The surface this binder covers on the phage PVL protein is a long stretch of beta strands and the loops around them, where hydrophobic side chains lie among charged and polar ones. The binder is an 89-residue miniprotein with two helices and a short N-terminal loop. Nothing here is measured: every structure and every effect on binding is a computed prediction.

Target: MAKIKKEVEMTLPELIQWGWKNRITEKAFYSNLDGGSVYFDMLQNISIEHEIAVNETFTVEIEESITEETAIPRLLEVRNAIPSKEEGWKDLKILKSYMYGNRTISEVKNEHSVSIYILNDDMTMTLIWKDGELV

Starting binder: GRRMTRKEYREERRKEKKFKKERDKIFEKFEKVFDKQVEKAEKIFREAREKGASAEEARKKSDKLEKEQKKIFKKAKERYEKAKKRILQ

A model of the two together, with the target as the first chain:
């Protein structure tokens, strides 16, 4: 089952709760402002350097399983060109892009859709939907 | 991995932001060029059919543009990799 990585902004309490729950070790997180840092050690003890204001946030990368309702930053769709009953047009595939709109598979798919891919940050493609079904 | 100092982490974030901006420009250019190629393929097929070409003949004319689409994607990926090496490494 395919998963998508996304960035979430967390306050200090949220980061600590998330980090302990998810067994984060030997990793530092740095405030999105010029504030401080939070370090989780091998035993999940935390240390904080510098002051962290109540509204400072930390950017954390998390993974989610993909559904047809998951908002995805960049999608590529292979579909049959022109909704035509002519035989030649049924075989002509085009690749449509949906970027910057955070579209879902549900929003992109139509009766002519053949397959849908995530366009990853590194320009690779991951198949996530084909012939009416999640892969 | 080794824990970075606050200064080292800030520099990595600066590089990542710079690279992300370059990546977005590559994606935007790729999308614009790609959308034009799709429109062109559809137009070539339709015009050939209007002039009496069979569906197979019209499709073969437009299929050349599908190969061009693959080249456009490959070129965008090359630009992506060059930018990544230049900015992040």
């Amino acid at each position: 089952m395919a998963k998508i990585k996304k960035e979430v902004e967390m306050t200090l309490p949220e980061l600590i709760q998330w980090g302990w729950k998810n067994r984060i070790t030997e990793k530092a997180f740095y405030s999105n402002l010029d504030g401080g840092s939070v370090y989780f050690d091998m035993l999940q003890n935390i240390s904080i350097e510098h002051e962290i204001a109540v509204n400072e946030t930390f950017t954390v990368e998390i993974e989610e399983s993909i559904t047809e309702e998951t908002a995805i930053p960049r999608l590529l769709e292979v579909r049959n060109a022109i909704p035509s009953k002519e035989e030649g047009w049924k075989d002509l595939k085009i690749l449509k892009s949906y970027m910057y709109g955070n579209r879902t598979i549900s929003e992109v798919k139509n009766e002519h859709s053949v397959s849908i891919y995530i366009l990853n940050d590194d320009m690779t493609m991951t198949l996530i939907w084909k012939d009416g079904e999640l892969v | 991995g080794r824990r970075m100092t606050r200064k080292e982490y800030r520099e990595e974030r600066r590089k990542e932001k710079k690279f992300k901006k370059e990546r977005d420009k590559i994606f935007e250019k790729f999308e614009k060029v790609f959308d034009k190629q799709v429109e062109k393929a559809e137009k070539i097929f339709r015009e050939a059919r209007e002039k009496g070409a069979s569906a197979e003949e019209a499709r073969k004319k437009s299929d050349k543009l599908e190969k061009e689409q693959k080249k456009i994607f490959k070129k965008a990926k090359e630009r992506y990799e060059k930018a990544k090496k230049r900015i992040l490494q």

Each step makes one or more changes to the binder and is compared with the parent sequence, meaning the best design so far.

Q: Is the Phe27Ala/Glu31Arg/Arg46Lys variant predicted to enhance binding to the target?

A: No, it reduces predicted binding. In the first helix, Phe27 rests against the target's Arg74 and Met123, which alanine only grazes. Arg31 still lies on the target's Met99 but lacks the glutamate's hydrogen bond to Ser97. Position 46 has little contact either way. Losing the ring and the hydrogen bond may both matter, and the changes are dropped together.

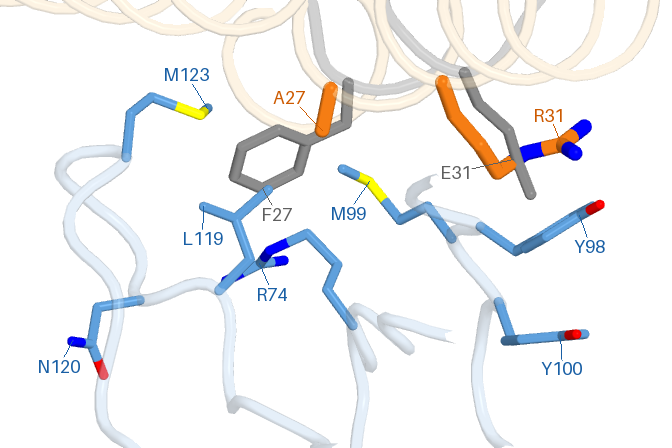
Phe27Ala and Glu31Arg near the target's Arg74, Met99 and Met123, with old side chains in gray, new ones in orange and target residues in blue. Here and below, any dashes link polar atoms that lie close in one sampled model; the text counts only contacts that most of the models share.

Q: So if I introduce Arg13Tyr/Ala55Ser/Arg59Ser, does predicted binding go down?

A: No, it holds steady in the model. Position 13 trades the target's Asn32 for its Tyr30. In the second helix, Arg59's contact with the target's Asp91 goes, and both serines only brush the area around Leu92. The binder also shifts on the target, without apparent benefit, so the parent sequence stays.

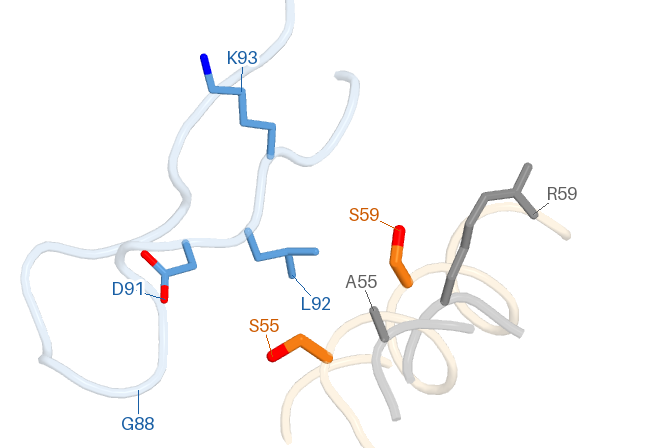
Arg59Ser and Ala55Ser beside the target's Gly88, Asp91, Leu92 and Lys93.

Q: Is the Phe34Leu variant predicted to be the better binder here?

A: Yes, it is predicted better, and the change is carried forward. Midway along the first helix, both side chains press on the target's Leu95, so the contacts don't explain the gain. Perhaps leucine, smaller but still hydrophobic, fits more comfortably against this strand.

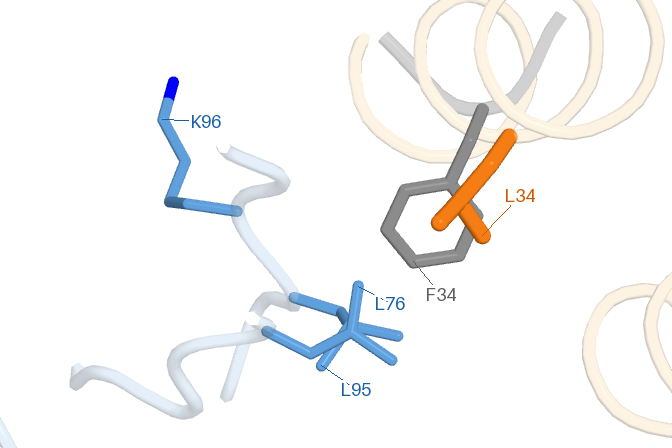
Phe34Leu with the target's Leu76, Leu95 and Lys96.

Q: Does the Arg3Tyr variant enhance predicted binding?

A: No, modelled binding is essentially unaltered. In the N-terminal loop, Arg3 lies against the target's Tyr39, hydrogen-bonds to Ser47 and forms a salt bridge with Glu49. Tyrosine keeps only the Tyr39 contact, which suggests that those polar links are dispensable. The change is not kept.

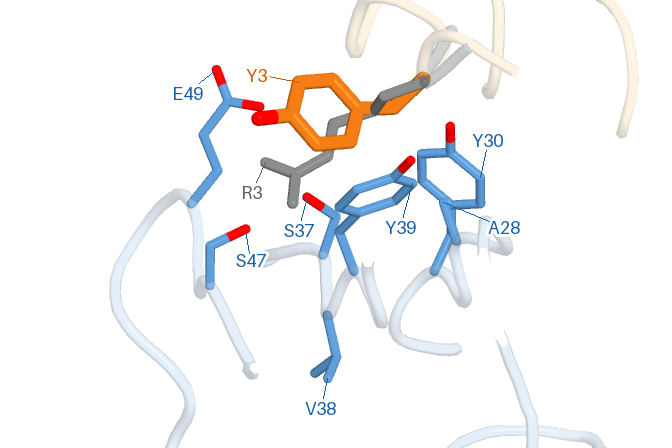
Arg3Tyr near the target's Tyr39, Ser47 and Glu49.

Q: If I introduce Arg23Tyr/Arg59Lys/Phe73Tyr, is binding expected to go down?

A: Yes, it drops sharply in the prediction, and all three are discarded. Position 23 exchanges a salt bridge with the target's Asp121 for a hydrogen bond to its Arg74, and position 59 moves from the target's Asp91 to Ile94. Phe73, in the second helix, sits on the target's Leu76, Leu95 and Met125, whereas tyrosine finds no lasting contact. A hydroxyl is costly to bury among such greasy residues, making this a plausible cause, though it is not tested alone.

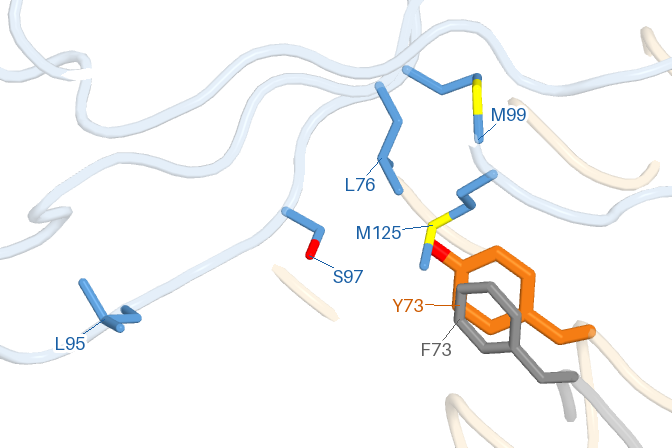
Phe73Tyr with the target's Leu76, Leu95 and Met125.

Q: Is the Arg3Trp variant predicted to be the better binder?

A: No, it is predicted comparable, so Arg3 stays. The broad indole spreads across the target's Ser37, Val38, Tyr39, Ser47 and Glu49, but the arginine's hydrogen bond and salt bridge are gone. Covering more surface here does not by itself bring a gain.

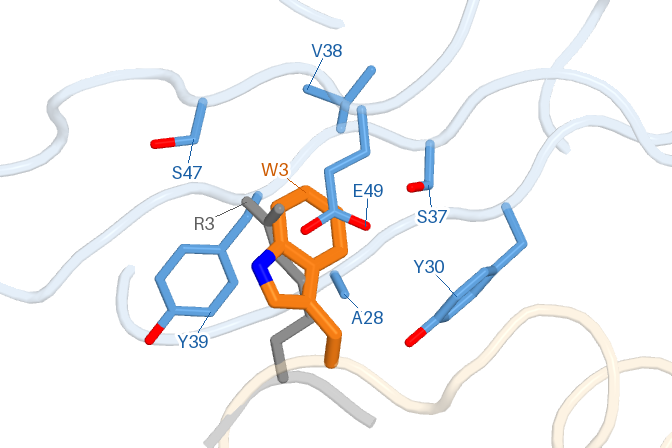
Arg3Trp with the target's Ser37, Val38, Tyr39, Ser47 and Glu49.

Q: Does the Asp35Glu/Phe73Ala/Lys77Leu variant enhance binding in the model?

A: No, it greatly reduces predicted binding and is set aside. Glu35 loses the aspartate's hydrogen bond to the target's Ser97. Ala73 cannot reach the hydrophobic patch that phenylalanine covers. Leu77 still touches the target's Met123 but has no amine to bond with the Asp122 backbone. Each change removes something, so the blame cannot be divided, though position 73 again loses its grip in a heavy predicted loss.

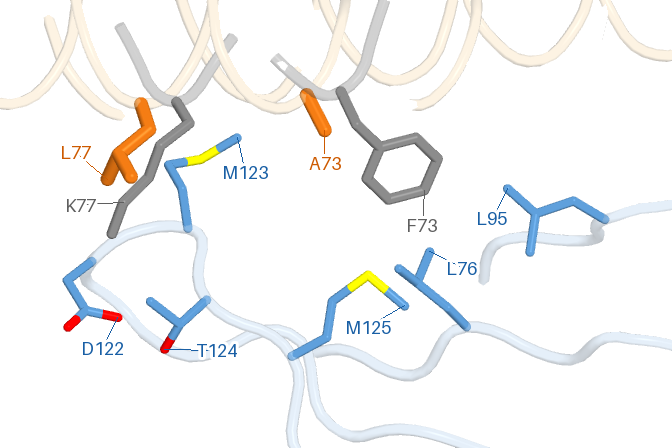
Lys77Leu and Phe73Ala near the target's Leu76, Leu95, Asp122, Met123 and Met125.

Q: So if I introduce Glu42His/Phe45Tyr/Gln69Ser, does computed binding go down?

A: Yes, it is predicted to drop, and the parent sequence stands. Late in the first helix, position 42 moves from the target's Ile94 to Ala81. Tyr45 keeps the target's Trp89 and Leu92 but trades Ile82 for Pro83 and Ile94. Ser69 loses a faint contact with the target's Leu95. The binder's Leu34 and Val38 also come off the target's Leu95 and Ile94, so the cost may lie in loosened packing nearby.

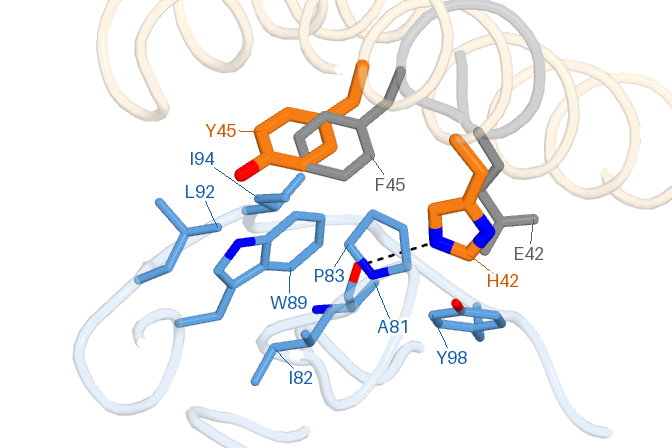
Phe45Tyr and Glu42His among the target's Ala81, Ile82, Pro83, Trp89, Leu92 and Ile94.

Q: Is the Leu34Ala variant predicted to be the better binder here?

A: No, it is predicted worse, so leucine remains. Alanine suits a helix, but its methyl group makes no stable contact where leucine meets the target's Leu95. With phenylalanine also trailing leucine, the position seems to favor a medium-sized hydrophobic side chain.

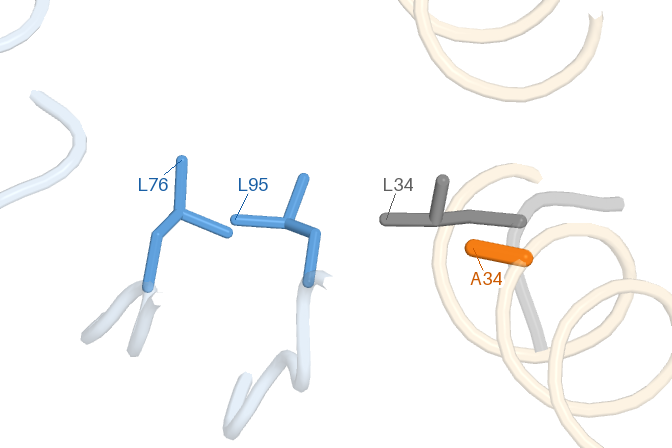
Leu34Ala beside the target's Leu76 and Leu95.

Q: Is the Arg3Met variant expected to enhance binding?

A: No, predicted binding is about the same, and the change is left behind. Methionine retains the contact with the target's Tyr39 and gives up Ser47 and Glu49. Arginine, tyrosine, tryptophan and methionine all touch Tyr39 and fare alike, which suggests a tolerant position.

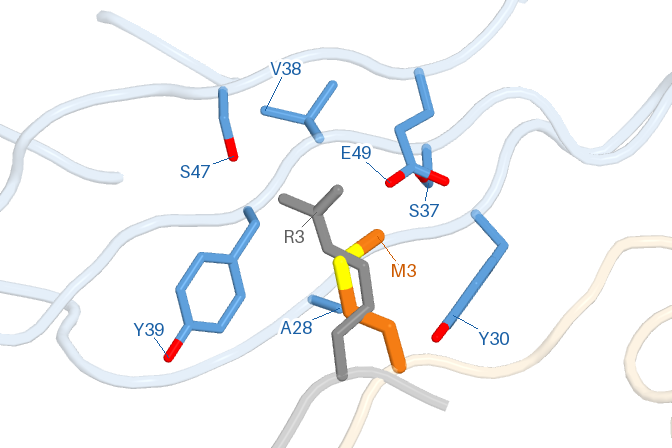
Arg3Met near the target's Tyr39, Ser47 and Glu49.

Q: If I introduce Ser62Asn, does predicted binding go down?

A: No, it goes up in the model, and Asn62 joins the parent sequence. From the second helix, serine hardly reaches the target's Leu92, while the longer asparagine settles against it. Nearby, the binder's Glu42 gains a salt bridge with the target's Lys96, and Phe45 leaves the target's Trp89 for Ala81 and Ile94. The extra reach probably helps seat this end of the binder.

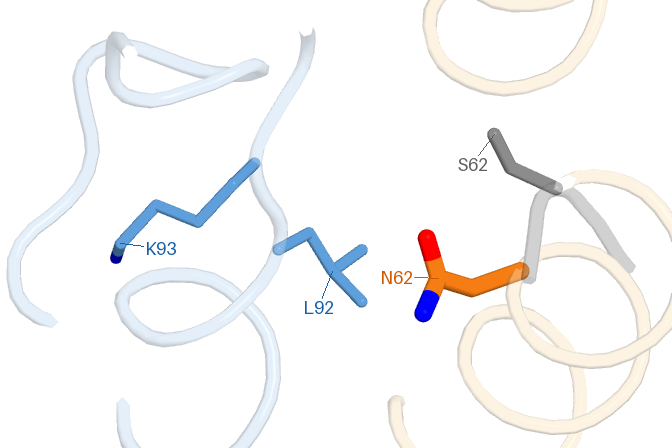
Ser62Asn by the target's Leu92 and Lys93, with the old binder laid onto the new pose.

Q: Is the Arg49Lys/Ala55Ile/Lys70Ala variant predicted to be the better binder?

A: No, it is predicted comparable and is not adopted. Lys49 preserves the salt bridge with the target's Glu86 and the contact with Trp89, losing a hydrogen bond to Ser84 but reaching Ile82. Ile55 adds the target's Trp89 to its contact with Gly88. Position 70 stays clear of the target. The loop seems content with either positive side chain.

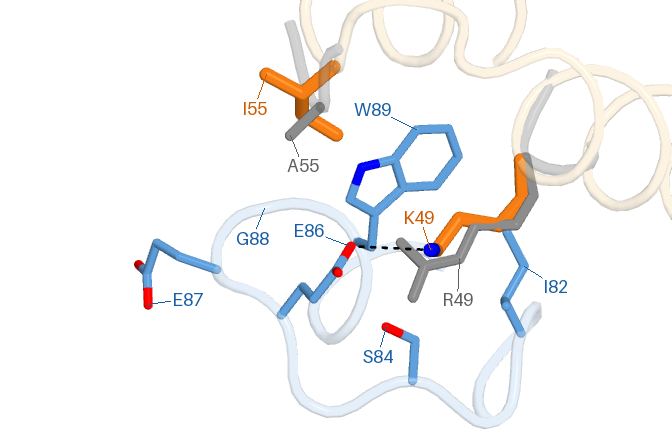
Arg49Lys and Ala55Ile along the target loop containing Ile82, Ser84, Glu86, Gly88 and Trp89.

Q: Does the Arg3Phe/Asp24Glu/Glu31His variant enhance predicted binding?

A: Yes, it enhances modelled binding, and all three changes are kept. Phe3 gives up the arginine's polar links and lies across the target's Ala28, Ser37, Val38, Tyr39 and Glu49. Glu24 only skims the target's Tyr100, whose backbone-level hydrogen bonding is discussed below. His31 keeps the target's Met99 and both touches and hydrogen-bonds to Ser97, a good match for a ring with polar nitrogens. No change can claim the credit alone, especially as other aromatics at position 3 make no predicted difference. As for Tyr100, the backbone hydrogen bond it has with the binder's Asp24 is gone.

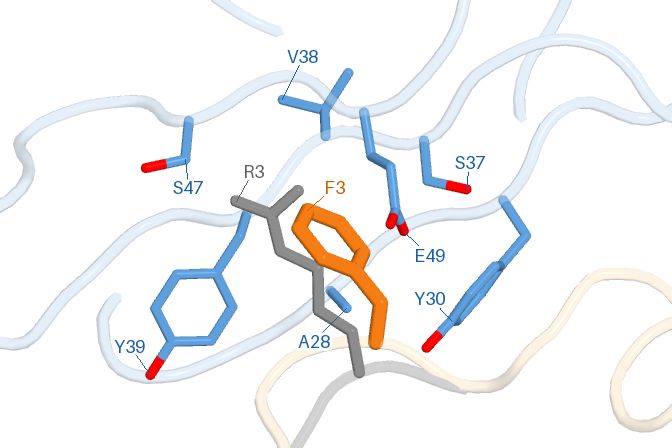
Arg3Phe with the target's Ala28, Ser37, Val38, Tyr39 and Glu49.

Q: So if I introduce Val38Gln, is binding predicted to go down?

A: No, it holds steady in the prediction, and valine stays. Val38 contacts the target's Ile94 and Lys96, while glutamine meets Leu95 between them. The binder's Glu42 and Phe45 pick up the target's Ile94, which may make up for what valine supplied.

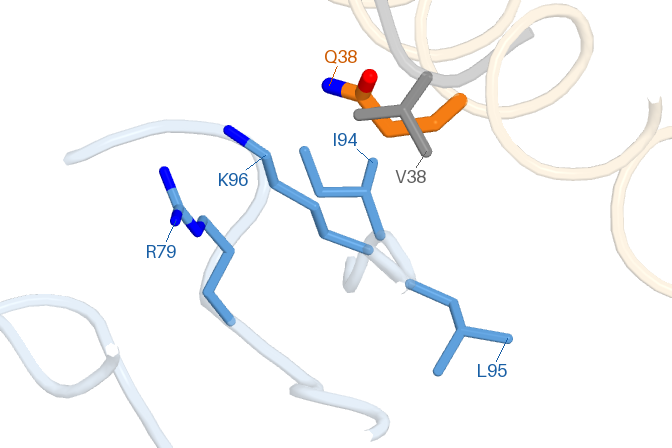
Val38Gln beside the target's Ile94, Leu95 and Lys96.

Q: Is the Phe73Trp variant predicted to be the better binder here?

A: No, it is predicted comparable, so Phe73 is retained. In this parent sequence the ring sits on the target's Leu119, Met123 and Met125, and tryptophan covers the same residues. Unlike tyrosine and alanine in the earlier combinations, it stays on the patch, which apparently accepts a larger, mostly nonpolar ring without rewarding it.

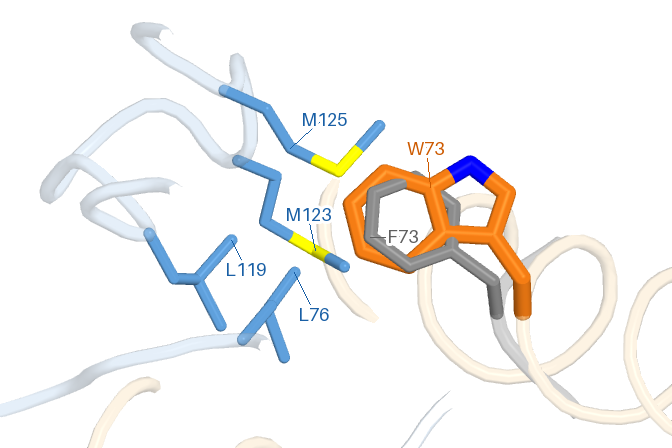
Phe73Trp with the target's Leu76, Leu119, Met123 and Met125.

Q: Does the Arg13Lys variant enhance binding in the model?

A: No, predicted binding is unaltered, and arginine stays. Early in the first helix, Arg13 leans on the target's Asn32 and hydrogen-bonds to the backbone of Ser31 and Asn32. Lysine only grazes Asn32. Those bonds may be worth little because water can replace them at an exposed loop.

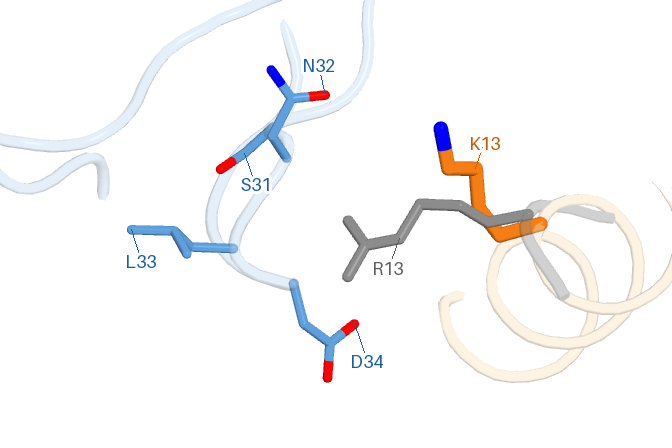
Arg13Lys by the target's Ser31 and Asn32.

Q: If I introduce Arg10Tyr/Arg13Glu/Arg23Gln, does predicted binding go down?

A: No, it is expected to hold steady, and the parent sequence is unchanged. Tyr10 replaces a salt bridge to the target's Asp34 with a hydrogen bond, Glu13 lets go of the target, and Gln23 swaps a salt bridge with the target's Asp121 for a bond to its backbone. The binder's Arg6 takes up a salt bridge with the target's Asp34, so substitute contacts may cushion the loss of these arginines.

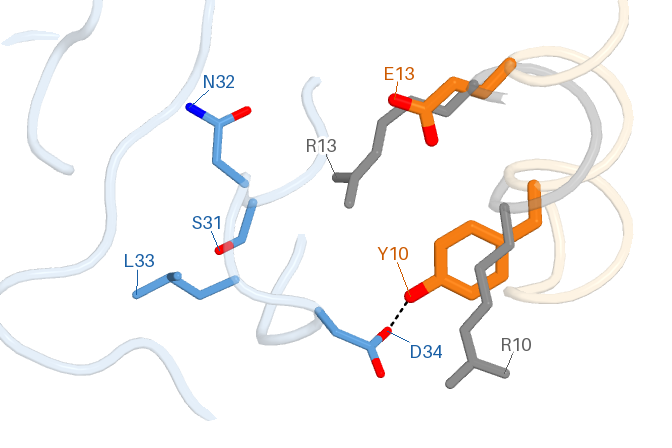
Arg13Glu and Arg10Tyr near the target's Ser31, Asn32 and Asp34.

Q: Is the Leu34Pro variant predicted to be the better binder?

A: No, it is predicted far worse and is discarded. Leucine here spans the target's Leu95, Lys96 and Ser97, while proline touches only Ser97. Proline also lacks the backbone NH that a helix relies on, so distortion of the first helix probably explains why it fares worse than alanine.

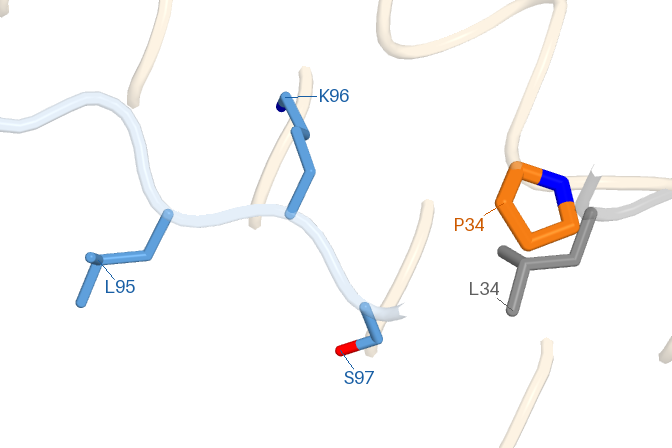
Leu34Pro against the target's Leu95, Lys96 and Ser97.

The best design overall carries Arg3Phe/Asp24Glu/Glu31His/Phe34Leu/Ser62Asn. It is predicted to bind far better than the starting binder, and its interface is modelled with confidence.

Final binder: GRFMTRKEYREERRKEKKFKKEREKIFEKFHKVLDKQVEKAEKIFREAREKGASAEEARKKNDKLEKEQKKIFKKAKERYEKAKKRILQ

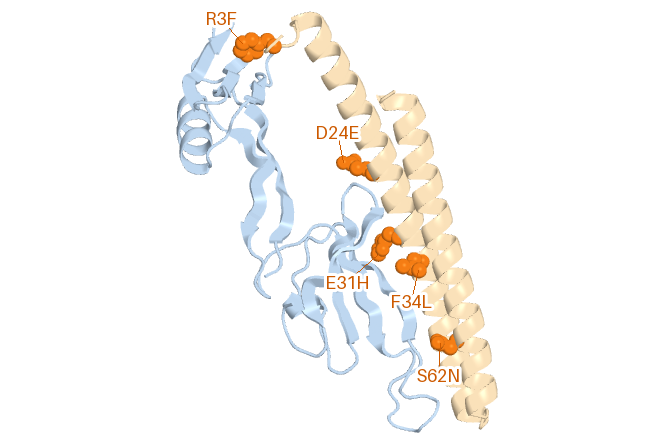
The whole final complex, with the target in pale blue, the binder in pale orange and side chains that differ from the start as orange spheres.

So what does this target want? The predictions favor a hydrophobic center, with the binder's Phe27, Phe30, Leu34 and Phe73 covering the target's Leu76, Leu95, Met99, Leu119, Met123 and Met125. The clearest preference is for a medium-sized aliphatic side chain at position 34. At 73, phenylalanine and tryptophan both serve. Asparagine is favored over serine at 62, where in the final model it touches the target's Leu92 and hydrogen-bonds to the Lys93 backbone. Histidine at 31, phenylalanine at 3 and glutamate at 24 are supported only as a group.

Farther out, the binder's Phe45 and a positive side chain at 49 meet the target loop from Ala81 to Leu92, while positions 3, 10, 13 and 38 tolerate quite different chemistry. The predictions argue against alanine and especially proline at 34. Less directly, since these changes come in combinations, they also caution against removing the ring at 27 or putting alanine or tyrosine at 73.